The starting design is a helical minibinder of 78 residues, modelled against a bacterial DUF86 domain-containing protein. Its structures and all outcomes below are computational predictions, untested by experiment.

Target sequence: MRTDRLYLADITEAAEDIQRFIGTTTENEFVGHDMMKSAVLQKLMVIGEAASRISAELTARHPEIPWRDIAGFRNIAVHAYFSVDWRIVWATATKDVPALAEQILALQH

Starting design: SKEEVQENIDEAYDLMIEIIEYLMQGGKDVDPYIELLEKEIKKMKKLVKEADEEDKKDYKEVLKILKKMYKQVKKMQQ

Predicted starting complex, target first:
């Protein structure tokens, strides 16, 4: 049975994976890199799914964390897959995910 | 109820994520997913019609994405 602690770990692990996958890649290189795009998109879906499953108790204790927006990473991933608009995926992966990871890590301490 | 709205939205995303994962693994038999998408779109249209104004926005957004996915998956049909 999964718990909030495991869901939070899933988020931080996926965030670290995205950073590792992208490395020093530029946006232009990213949009032309089919394997990297697929891997990053899959991790965004992991983050969104985990966030959607965090208990109401924990989300109420931490209203400063934008849980609804984080769960919305599923929407970004689904939309990008079919619209081939990878710029929103890039912005999410390079800006929003690192900031989220810092917030989630702070919860664990 | 807000819990019911969230459950309906989650169900729609679960289906769409399953389809994306199938396609990313090289899946080619889309007919079962076309049937599932048609059912989910019909359900979501009913939810949009019956929801109060606050909830309509959320359901309309999901319906838009479902229809877009349906159109693209339909093109993959033999």
């Amino acid at each position: 049975m999964r718990t909030d602690r495991l869901y939070l770990a899933d988020i931080t692990e996926a965030a670290e994976d995205i950073q590792r996958f992208i490395g020093t890649t530029t946006e232009n290189e990213f949009v032309g890199h089919d394997m990297m795009k697929s891997a990053v998109l899959q991790k965004l879906m992991v983050i969104g799914e985990a966030a959607s499953r965090i208990s109401a108790e924990l989300t109420a204790r931490h209203p400063e964390i934008p849980w609804r927006d984080i769960a919305g990473f599923r929407n970004i991933a689904v939309h990008a897959y079919f619209s081939v608009d990878w710029r929103i995926v890039w912005a999410t992966a390079t800006k929003d995910v690192p900031a989220l990871a810092e917030q989630i890590l702070a919860l664990q301490h | 109820s807000k819990e019911e709205v969230q459950e309906n939205i989650d169900e729609a995303y679960d289906l769409m994520i399953e389809i994306i994962e199938y396609l990313m693994q090289g899946g080619k038999d889309v007919d079962p997913y076309i049937e599932l998408l048609e059912k989910e779109i019909k359900k979501m249209k009913k939810l949009v019609k019956e929801a109060d104004e606050e909830d309509k926005k959320d359901y309309k957004e999901v319906l838009k994405i479902l229809k877009k996915m349906y159109k693209q998956v339909k093109k993959m049909q033999q």

The binder lies against a helical face of the target. Its first helix sets Ile17, Ile20, Leu23 and Met24 along a largely nonpolar patch that includes the target's Met45, Val78, Tyr81 and Phe82, while its Asp10 and Tyr13 meet the target's Arg74 and Asn75. From its third helix, Met69, Gln72 and Val73 gather around the target's Phe82.

Each trial mutates the incumbent, the best design so far. Mutated residues always belong to the binder, and the partners named for them to the target.

## Trial 1: Asp10Tyr and Met69Lys

Asp10, which forms a salt bridge with Arg74, becomes tyrosine, and Met69, which rests on Phe82, becomes lysine. The modelled interface deteriorates sharply, and no reliable binding arrangement emerges. Losing a charge pair and introducing a charge at a nonpolar contact could each be responsible.

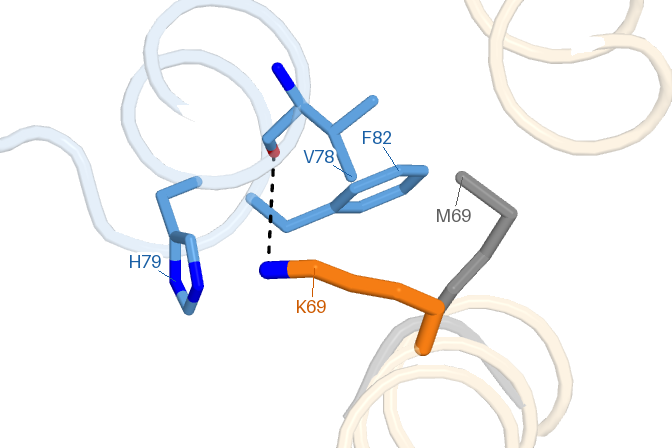
Met69Lys beside the target's Val78, His79 and Phe82, with the old side chain gray, the new one orange and target residues blue. Throughout, dashed lines are the polar contacts of just the one model drawn; the text follows the consensus of the predictions, so the two can differ.

## Trial 2: Met24His

Met24 lies against Ser38 and Tyr81. Histidine here is predicted to be damaging, and the binder can no longer be placed with confidence. A rigid, polar ring probably fits this space less well than a flexible, nonpolar chain.

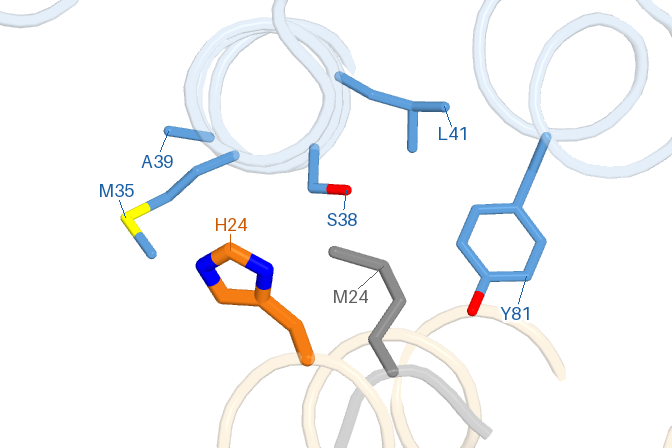
Met24His near the target's Ser38, Leu41 and Tyr81.

## Trial 3: Ile65Leu

Ile65 only grazes Val78. Its replacement by leucine is predicted to be tolerated, without displacing the incumbent. Leu65 reaches His79, and the binder's Asp58 pairs with the target's Arg68, but the binder's Met16 loses contact with Val78. These changes may offset one another.

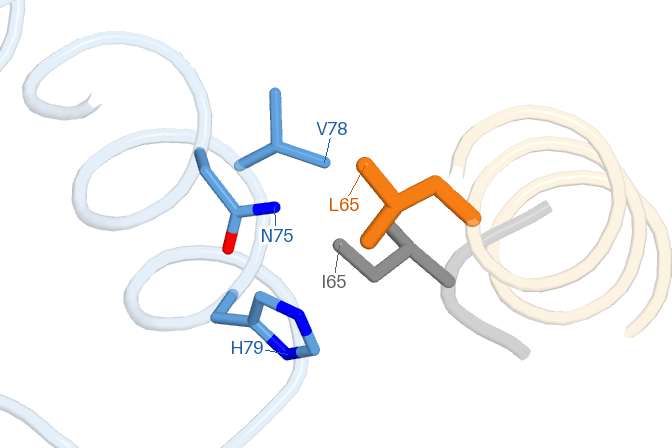
Ile65Leu with the target's Asn75, Val78 and His79.

## Trial 4: Ile20Met and Leu23Ile

Ile20 sits among Met45, Val78, Tyr81 and Phe82, and Leu23 leans on the same aromatic rings. With methionine and isoleucine in their places, the modelled interface is essentially unchanged in quality. Met20 adds Ala77 to its partners, whereas Ile23 retains only a faint contact with Tyr81. Among other shifts, the binder's Asp10 loses its salt bridge and its Gln72 gains a hydrogen bond to the Phe82 backbone. The patch seems to accommodate some rearrangement of nonpolar side chains.

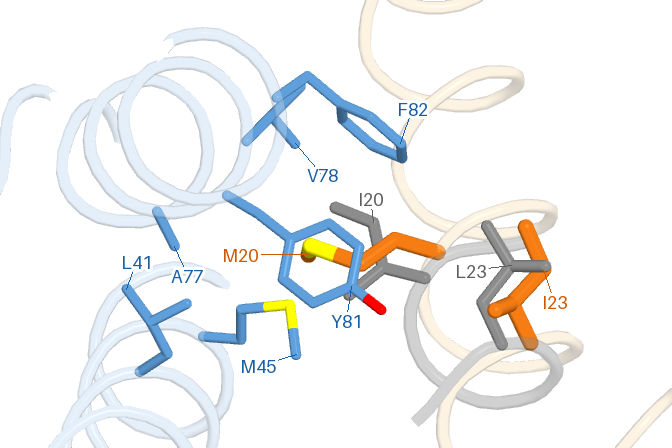
Ile20Met and Leu23Ile against the target's Met45, Ala77, Val78, Tyr81 and Phe82.

## Trial 5: Glu61His and Lys68Asn

Both original residues are peripheral, Glu61 brushing Asn75 and Lys68 brushing His79 and Ser83. The pair of mutations is predicted to be neutral. His61 remains marginal, and Asn68 has no lasting partner. The binder's Asp14 and Asp58 form salt bridges with the target's Arg53 and Arg68, while some packing on Val78 and Phe82 disappears. Polar exchanges at this rim apparently achieve little.

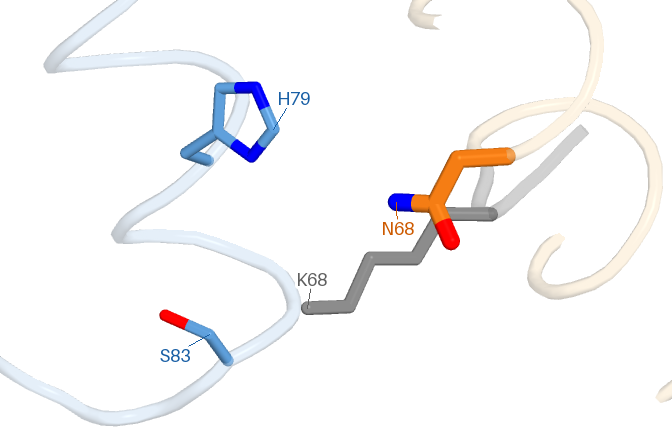
Lys68Asn near the target's His79 and Ser83.

## Trial 6: Tyr13Phe

Tyr13 lies across Arg74, Asn75 and Val78 and hydrogen-bonds to Asn75. Removing its hydroxyl is predicted to be tolerated, with no net gain. Phe13 still covers Arg74 and Asn75, though the hydrogen bond and the Val78 contact are gone, suggesting that the ring supplies most of what this position contributes.

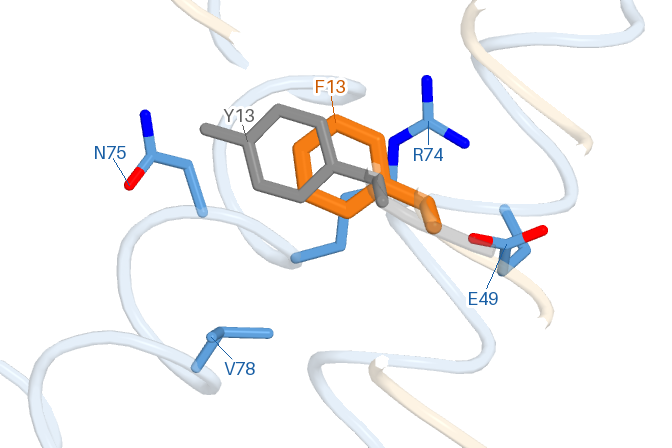
Tyr13Phe with the target's Arg74, Asn75 and Val78.

## Trial 7: Glu11Asp and Ile65Met

Glu11 has no consistent target partner, and Ile65 just reaches Val78. After mutation to aspartate and methionine, the modelled interface holds level. Asp11 stays out of contact, Met65 settles on Val78 and His79, and the salt bridges of Trial 5 reappear. These additions do not explain the lack of progress.

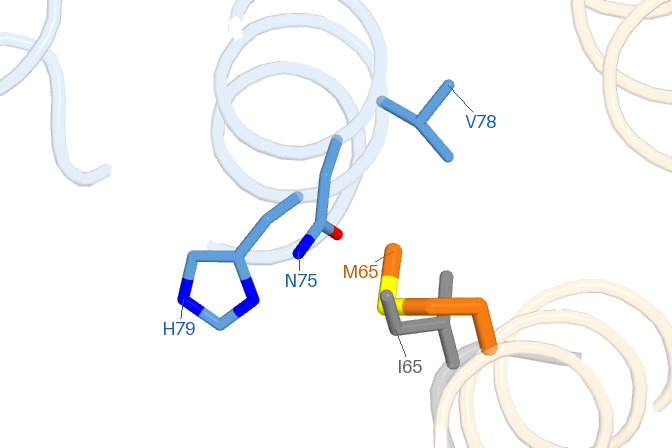
Ile65Met beside the target's Asn75, Val78 and His79.

## Trial 8: Tyr13Phe and Met16Glu

Tyr13, the partner of Arg74, Asn75 and Val78, again becomes phenylalanine, while Met16, which touches Val78, becomes glutamate. The combination is predicted to be severely damaging and yields no dependable model of the complex. Since Tyr13Phe alone is tolerated, suspicion falls on Glu16, whose carboxylate would be costly to bury against a valine.

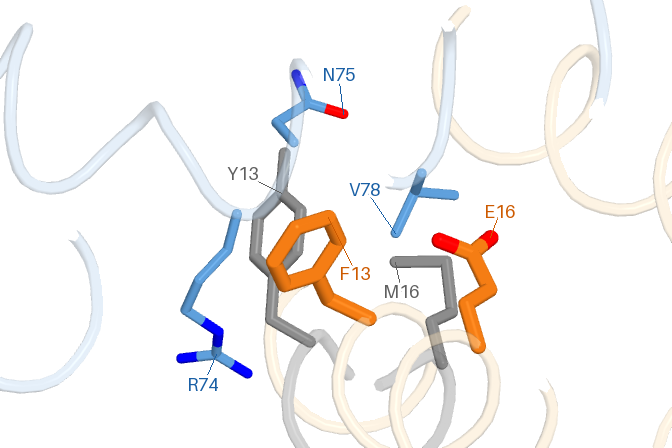
Tyr13Phe and Met16Glu near the target's Arg74, Asn75 and Val78.

## Trial 9: Ile65Leu and Lys68Leu

Leucines replace Ile65, at the edge of Val78, and Lys68, at the edge of His79 and Ser83. The modelled interface improves, and this design becomes the incumbent. Leu65 spans Asn75, Val78 and His79, Leu68 also rests on His79, and the binder's Asp14 and Asp58 again pair with target arginines. Neither those bridges nor Ile65Leu sufficed earlier, so Leu68 probably makes the difference, perhaps by helping Leu65 cover the histidine ring.

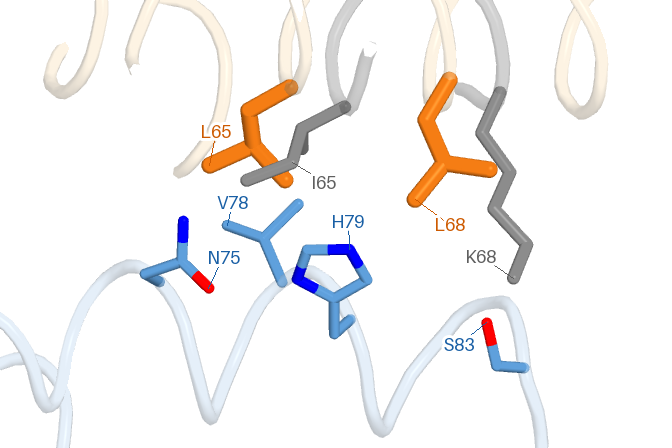
Ile65Leu and Lys68Leu with the target's Asn75, Val78, His79 and Ser83.

## Trial 10: Met16Ala and Met69Arg

The methionines facing Val78 and Phe82 become alanine and arginine, respectively. A steep deterioration of the modelled interface follows, leaving the binder's position uncertain. Ala16 may leave a gap, and Arg69 brings charge to a nonpolar contact, as Lys69 did in Trial 1. Their effects cannot be separated.

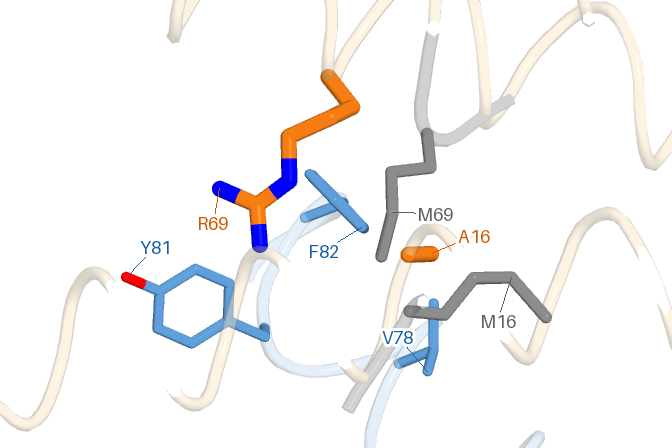
Met16Ala and Met69Arg near the target's Val78, Tyr81 and Phe82.

## Trial 11: Tyr13Phe and Ile20Asp

Tyr13 now rests on Arg74 and Asn75, and Ile20 remains surrounded by Met45, Val78, Tyr81 and Phe82. Substituting phenylalanine and aspartate is predicted to be highly damaging, and no convincing complex results. Given the earlier tolerance of Phe13, the likely cause is Asp20, which would put an unpaired charge in the middle of the hydrophobic patch.

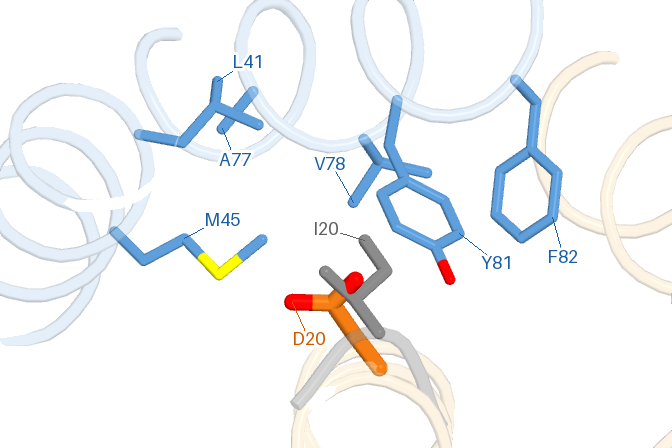
Ile20Asp among the target's Met45, Val78, Tyr81 and Phe82.

## Trial 12: Gln72Asn

Gln72 lies against Phe82. Shortening it to asparagine is predicted to be advantageous, and the mutation is carried forward. Asn72 touches the same ring, so the contacts offer no explanation, although a shorter amide may have less flexibility to lose on binding.

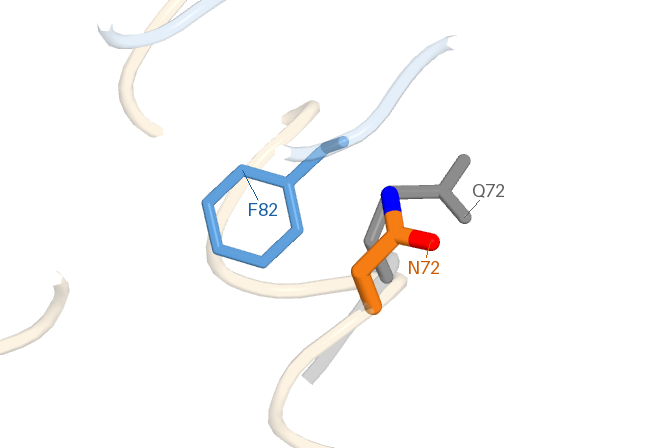
Gln72Asn beside the target's Phe82.

## Trial 13: Asp10Glu and Tyr13Ile

Asp10 pairs with Arg74, and Tyr13 covers Arg74 and Asn75, hydrogen-bonding to the latter. With glutamate and isoleucine, the modelled interface deteriorates greatly. Glu10 preserves the salt bridge, but Ile13 reaches only Arg74. The binder's Ile17 also leaves Glu49, while its Leu68 gains Phe82. Loss of the flat ring, which the tolerated Phe13 retains, is a plausible cause, though Glu10 may contribute.

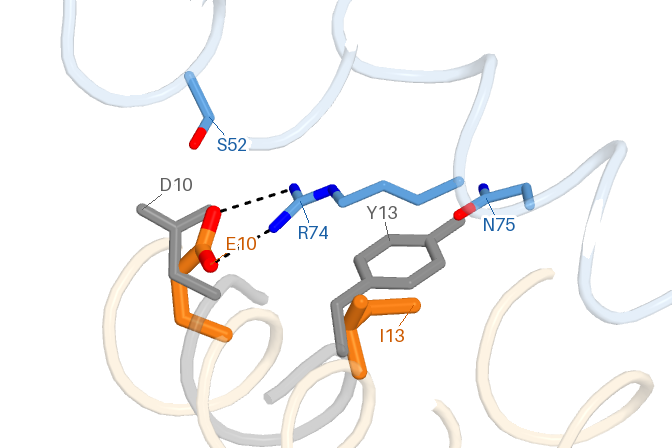
Asp10Glu and Tyr13Ile with the target's Ser52, Arg74 and Asn75.

## Trial 14: Met16Lys and Ile20Met

Met16, on Val78, becomes lysine, and Ile20, central to the nonpolar patch, becomes methionine. These mutations are predicted to be very damaging, with no trustworthy placement of the binder. Met20 was accommodated in Trial 4, albeit in a different context, which points toward Lys16. Taken with Glu16, this suggests that charge of either sign is unwelcome beside Val78.

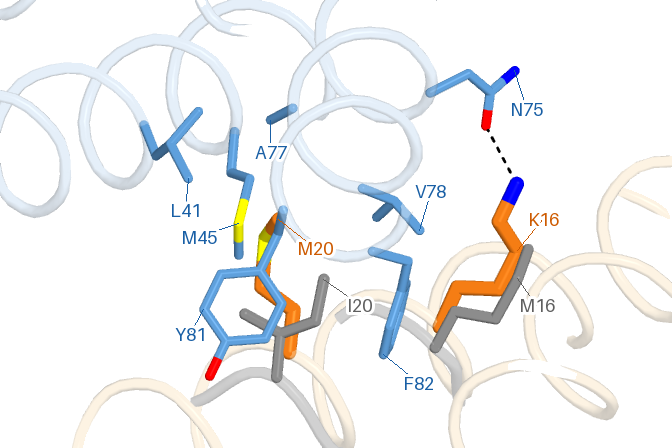
Met16Lys and Ile20Met near the target's Met45, Val78, Tyr81 and Phe82.

## Trial 15: Ile20Val and Leu68Met

Ile20 contacts Met45, Val78, Tyr81 and Phe82, while Leu68 contacts His79. Valine and methionine are predicted to be advantageous together, and both enter the incumbent. Val20 gives up Phe82 but keeps its other partners, Met68 extends from His79 to Phe82, and the binder's Glu21 meets Gln42. A smaller residue at position 20 may let the first helix settle closer, but neither mutation is tested alone.

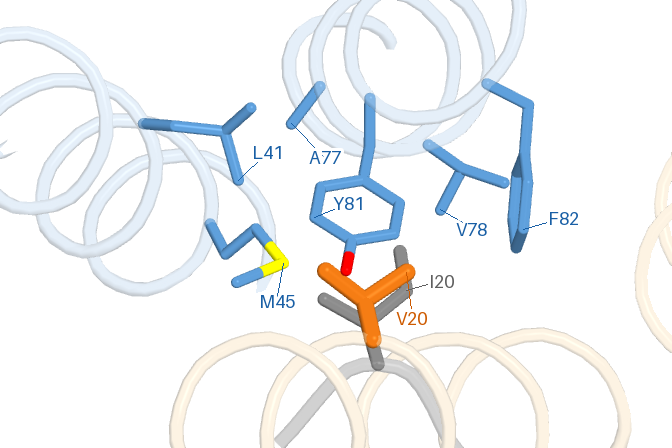
Ile20Val among the target's Met45, Val78, Tyr81 and Phe82.

## Trial 16: Met68Leu and Met69Val

Met68, touching His79 and Phe82, reverts to leucine, and Met69, touching Phe82, becomes valine. The modelled interface improves, making this the new incumbent. Leu68 keeps only His79, and Val69 stays on Phe82. On the binder's first helix, Val20 now reaches Phe82 and Met24 reaches Leu41. Less bulk around the phenylalanine may allow both helices to fit more snugly.

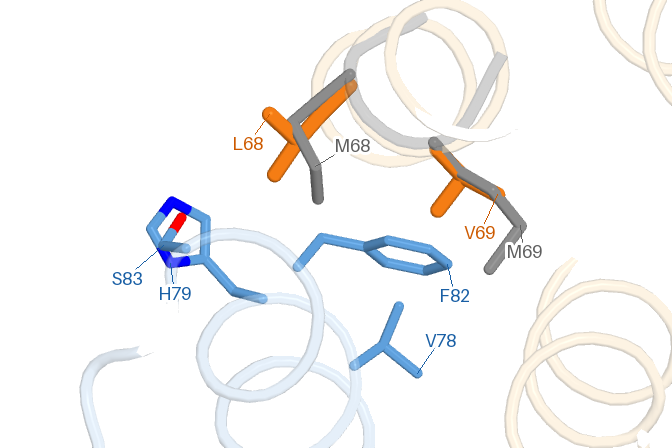
Met68Leu and Met69Val with the target's Val78, His79, Phe82 and Ser83.

## Trial 17: Leu65Gly and Val69Leu

Glycine replaces Leu65, which covers Asn75, Val78 and His79, and leucine replaces Val69 beside Phe82. The predicted damage is large. Gly65 scarcely meets Val78 and His79, and although Leu69 contacts Phe82, the binder's Val20 and Val73 no longer do. Glycine removes packing and tends to destabilize helices, while the larger leucine may crowd its neighbours away from the ring.

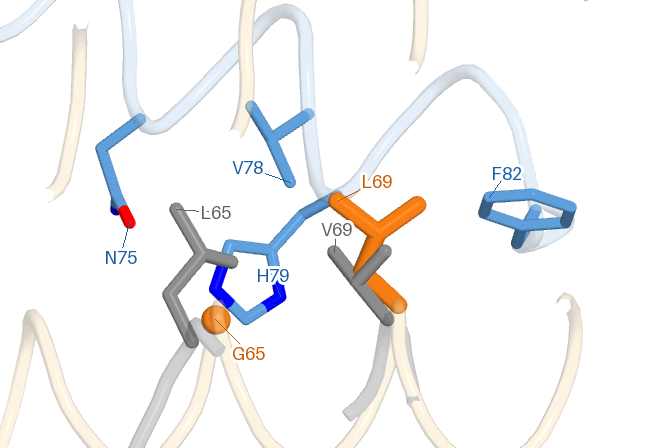
Leu65Gly and Val69Leu against the target's Asn75, Val78, His79 and Phe82.

## Trial 18: Ile17Leu and Glu61Arg

Ile17 sits against Met45, Glu49 and Arg74, and Glu61 lightly touches Asn75. On mutation to leucine and arginine, the modelled interface deteriorates. Leu17 keeps the same partners, but Arg61 lies close to the target's Arg68. Elsewhere the binder's Glu21 gains Met45 and its Met24 loses Leu41. Repulsion between the arginines is a reasonable explanation, though the altered shape at position 17 may also matter.

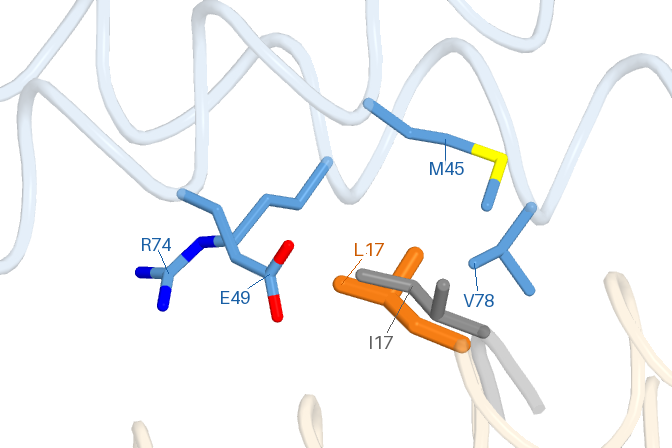
Ile17Leu with the target's Met45, Glu49 and Arg74.

## Trial 19: Asp14Asn and Asn72Trp

Asp14 forms a salt bridge with Arg53 while lying near the like-charged Glu49, and Asn72 rests on Phe82. Asparagine and tryptophan at these respective positions are predicted to be strongly damaging. Asn14 avoids the repulsion but forfeits the bridge. Trp72 contacts Phe82 and hydrogen-bonds to its backbone, yet the binder's Val73 loses that residue and its Met24 loses Leu41. The missing charge pair, the bulky indole or both may be responsible.

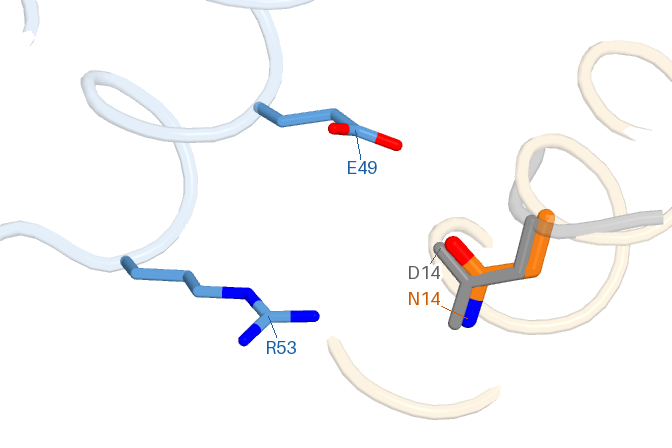
Asp14Asn between the target's Glu49 and Arg53.

## The final design and the target's preferences

The best design is the one from Trial 16, carrying Ile20Val, Ile65Leu, Lys68Leu, Met69Val and Gln72Asn. Its interface is predicted with confidence and is far better than the starting one.

Final design: SKEEVQENIDEAYDLMIEIVEYLMQGGKDVDPYIELLEKEIKKMKKLVKEADEEDKKDYKEVLKLLKLVYKNVKKMQQ

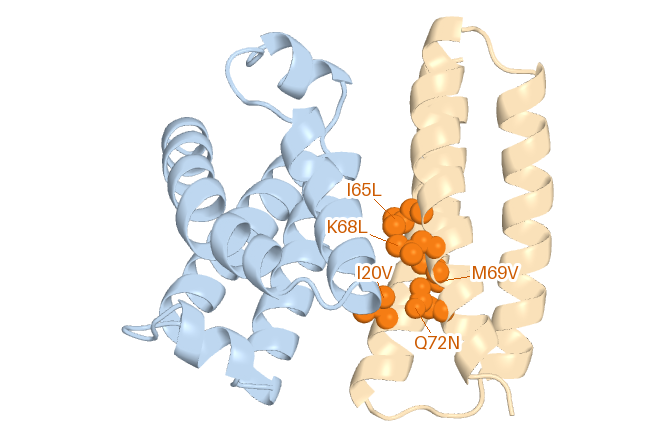
The final complex, with the target pale blue, the binder pale orange and side chains that differ from the start as orange spheres.

The predictions favor a closely fitted nonpolar surface over the target's Met45, Val78, Tyr81 and Phe82. Binder positions 16, 17, 20, 23 and 24 supply it from the first helix, with methionine preferred to histidine at 24. Around Phe82 they favor compact side chains, namely valines at binder positions 20 and 69 and asparagine at 72. Leucines at binder positions 65 and 68 extend the covered surface to the target's His79.

At the polar edge, the predictions favor an aromatic ring at binder position 13, whose hydroxyl appears dispensable. The final design also sets Asp10, Asp14 and Asp58 opposite the target's Arg74, Arg53 and Arg68, although gaining salt bridges does not by itself guarantee a better modelled interface.

Chiefly to be avoided is charge at binder positions 16, 20 and 69. With less certainty, since these mutations all come in pairs, the predictions also argue against very small residues at 16 or 65, a bulky one at 72, and positive charge facing the target's Arg68.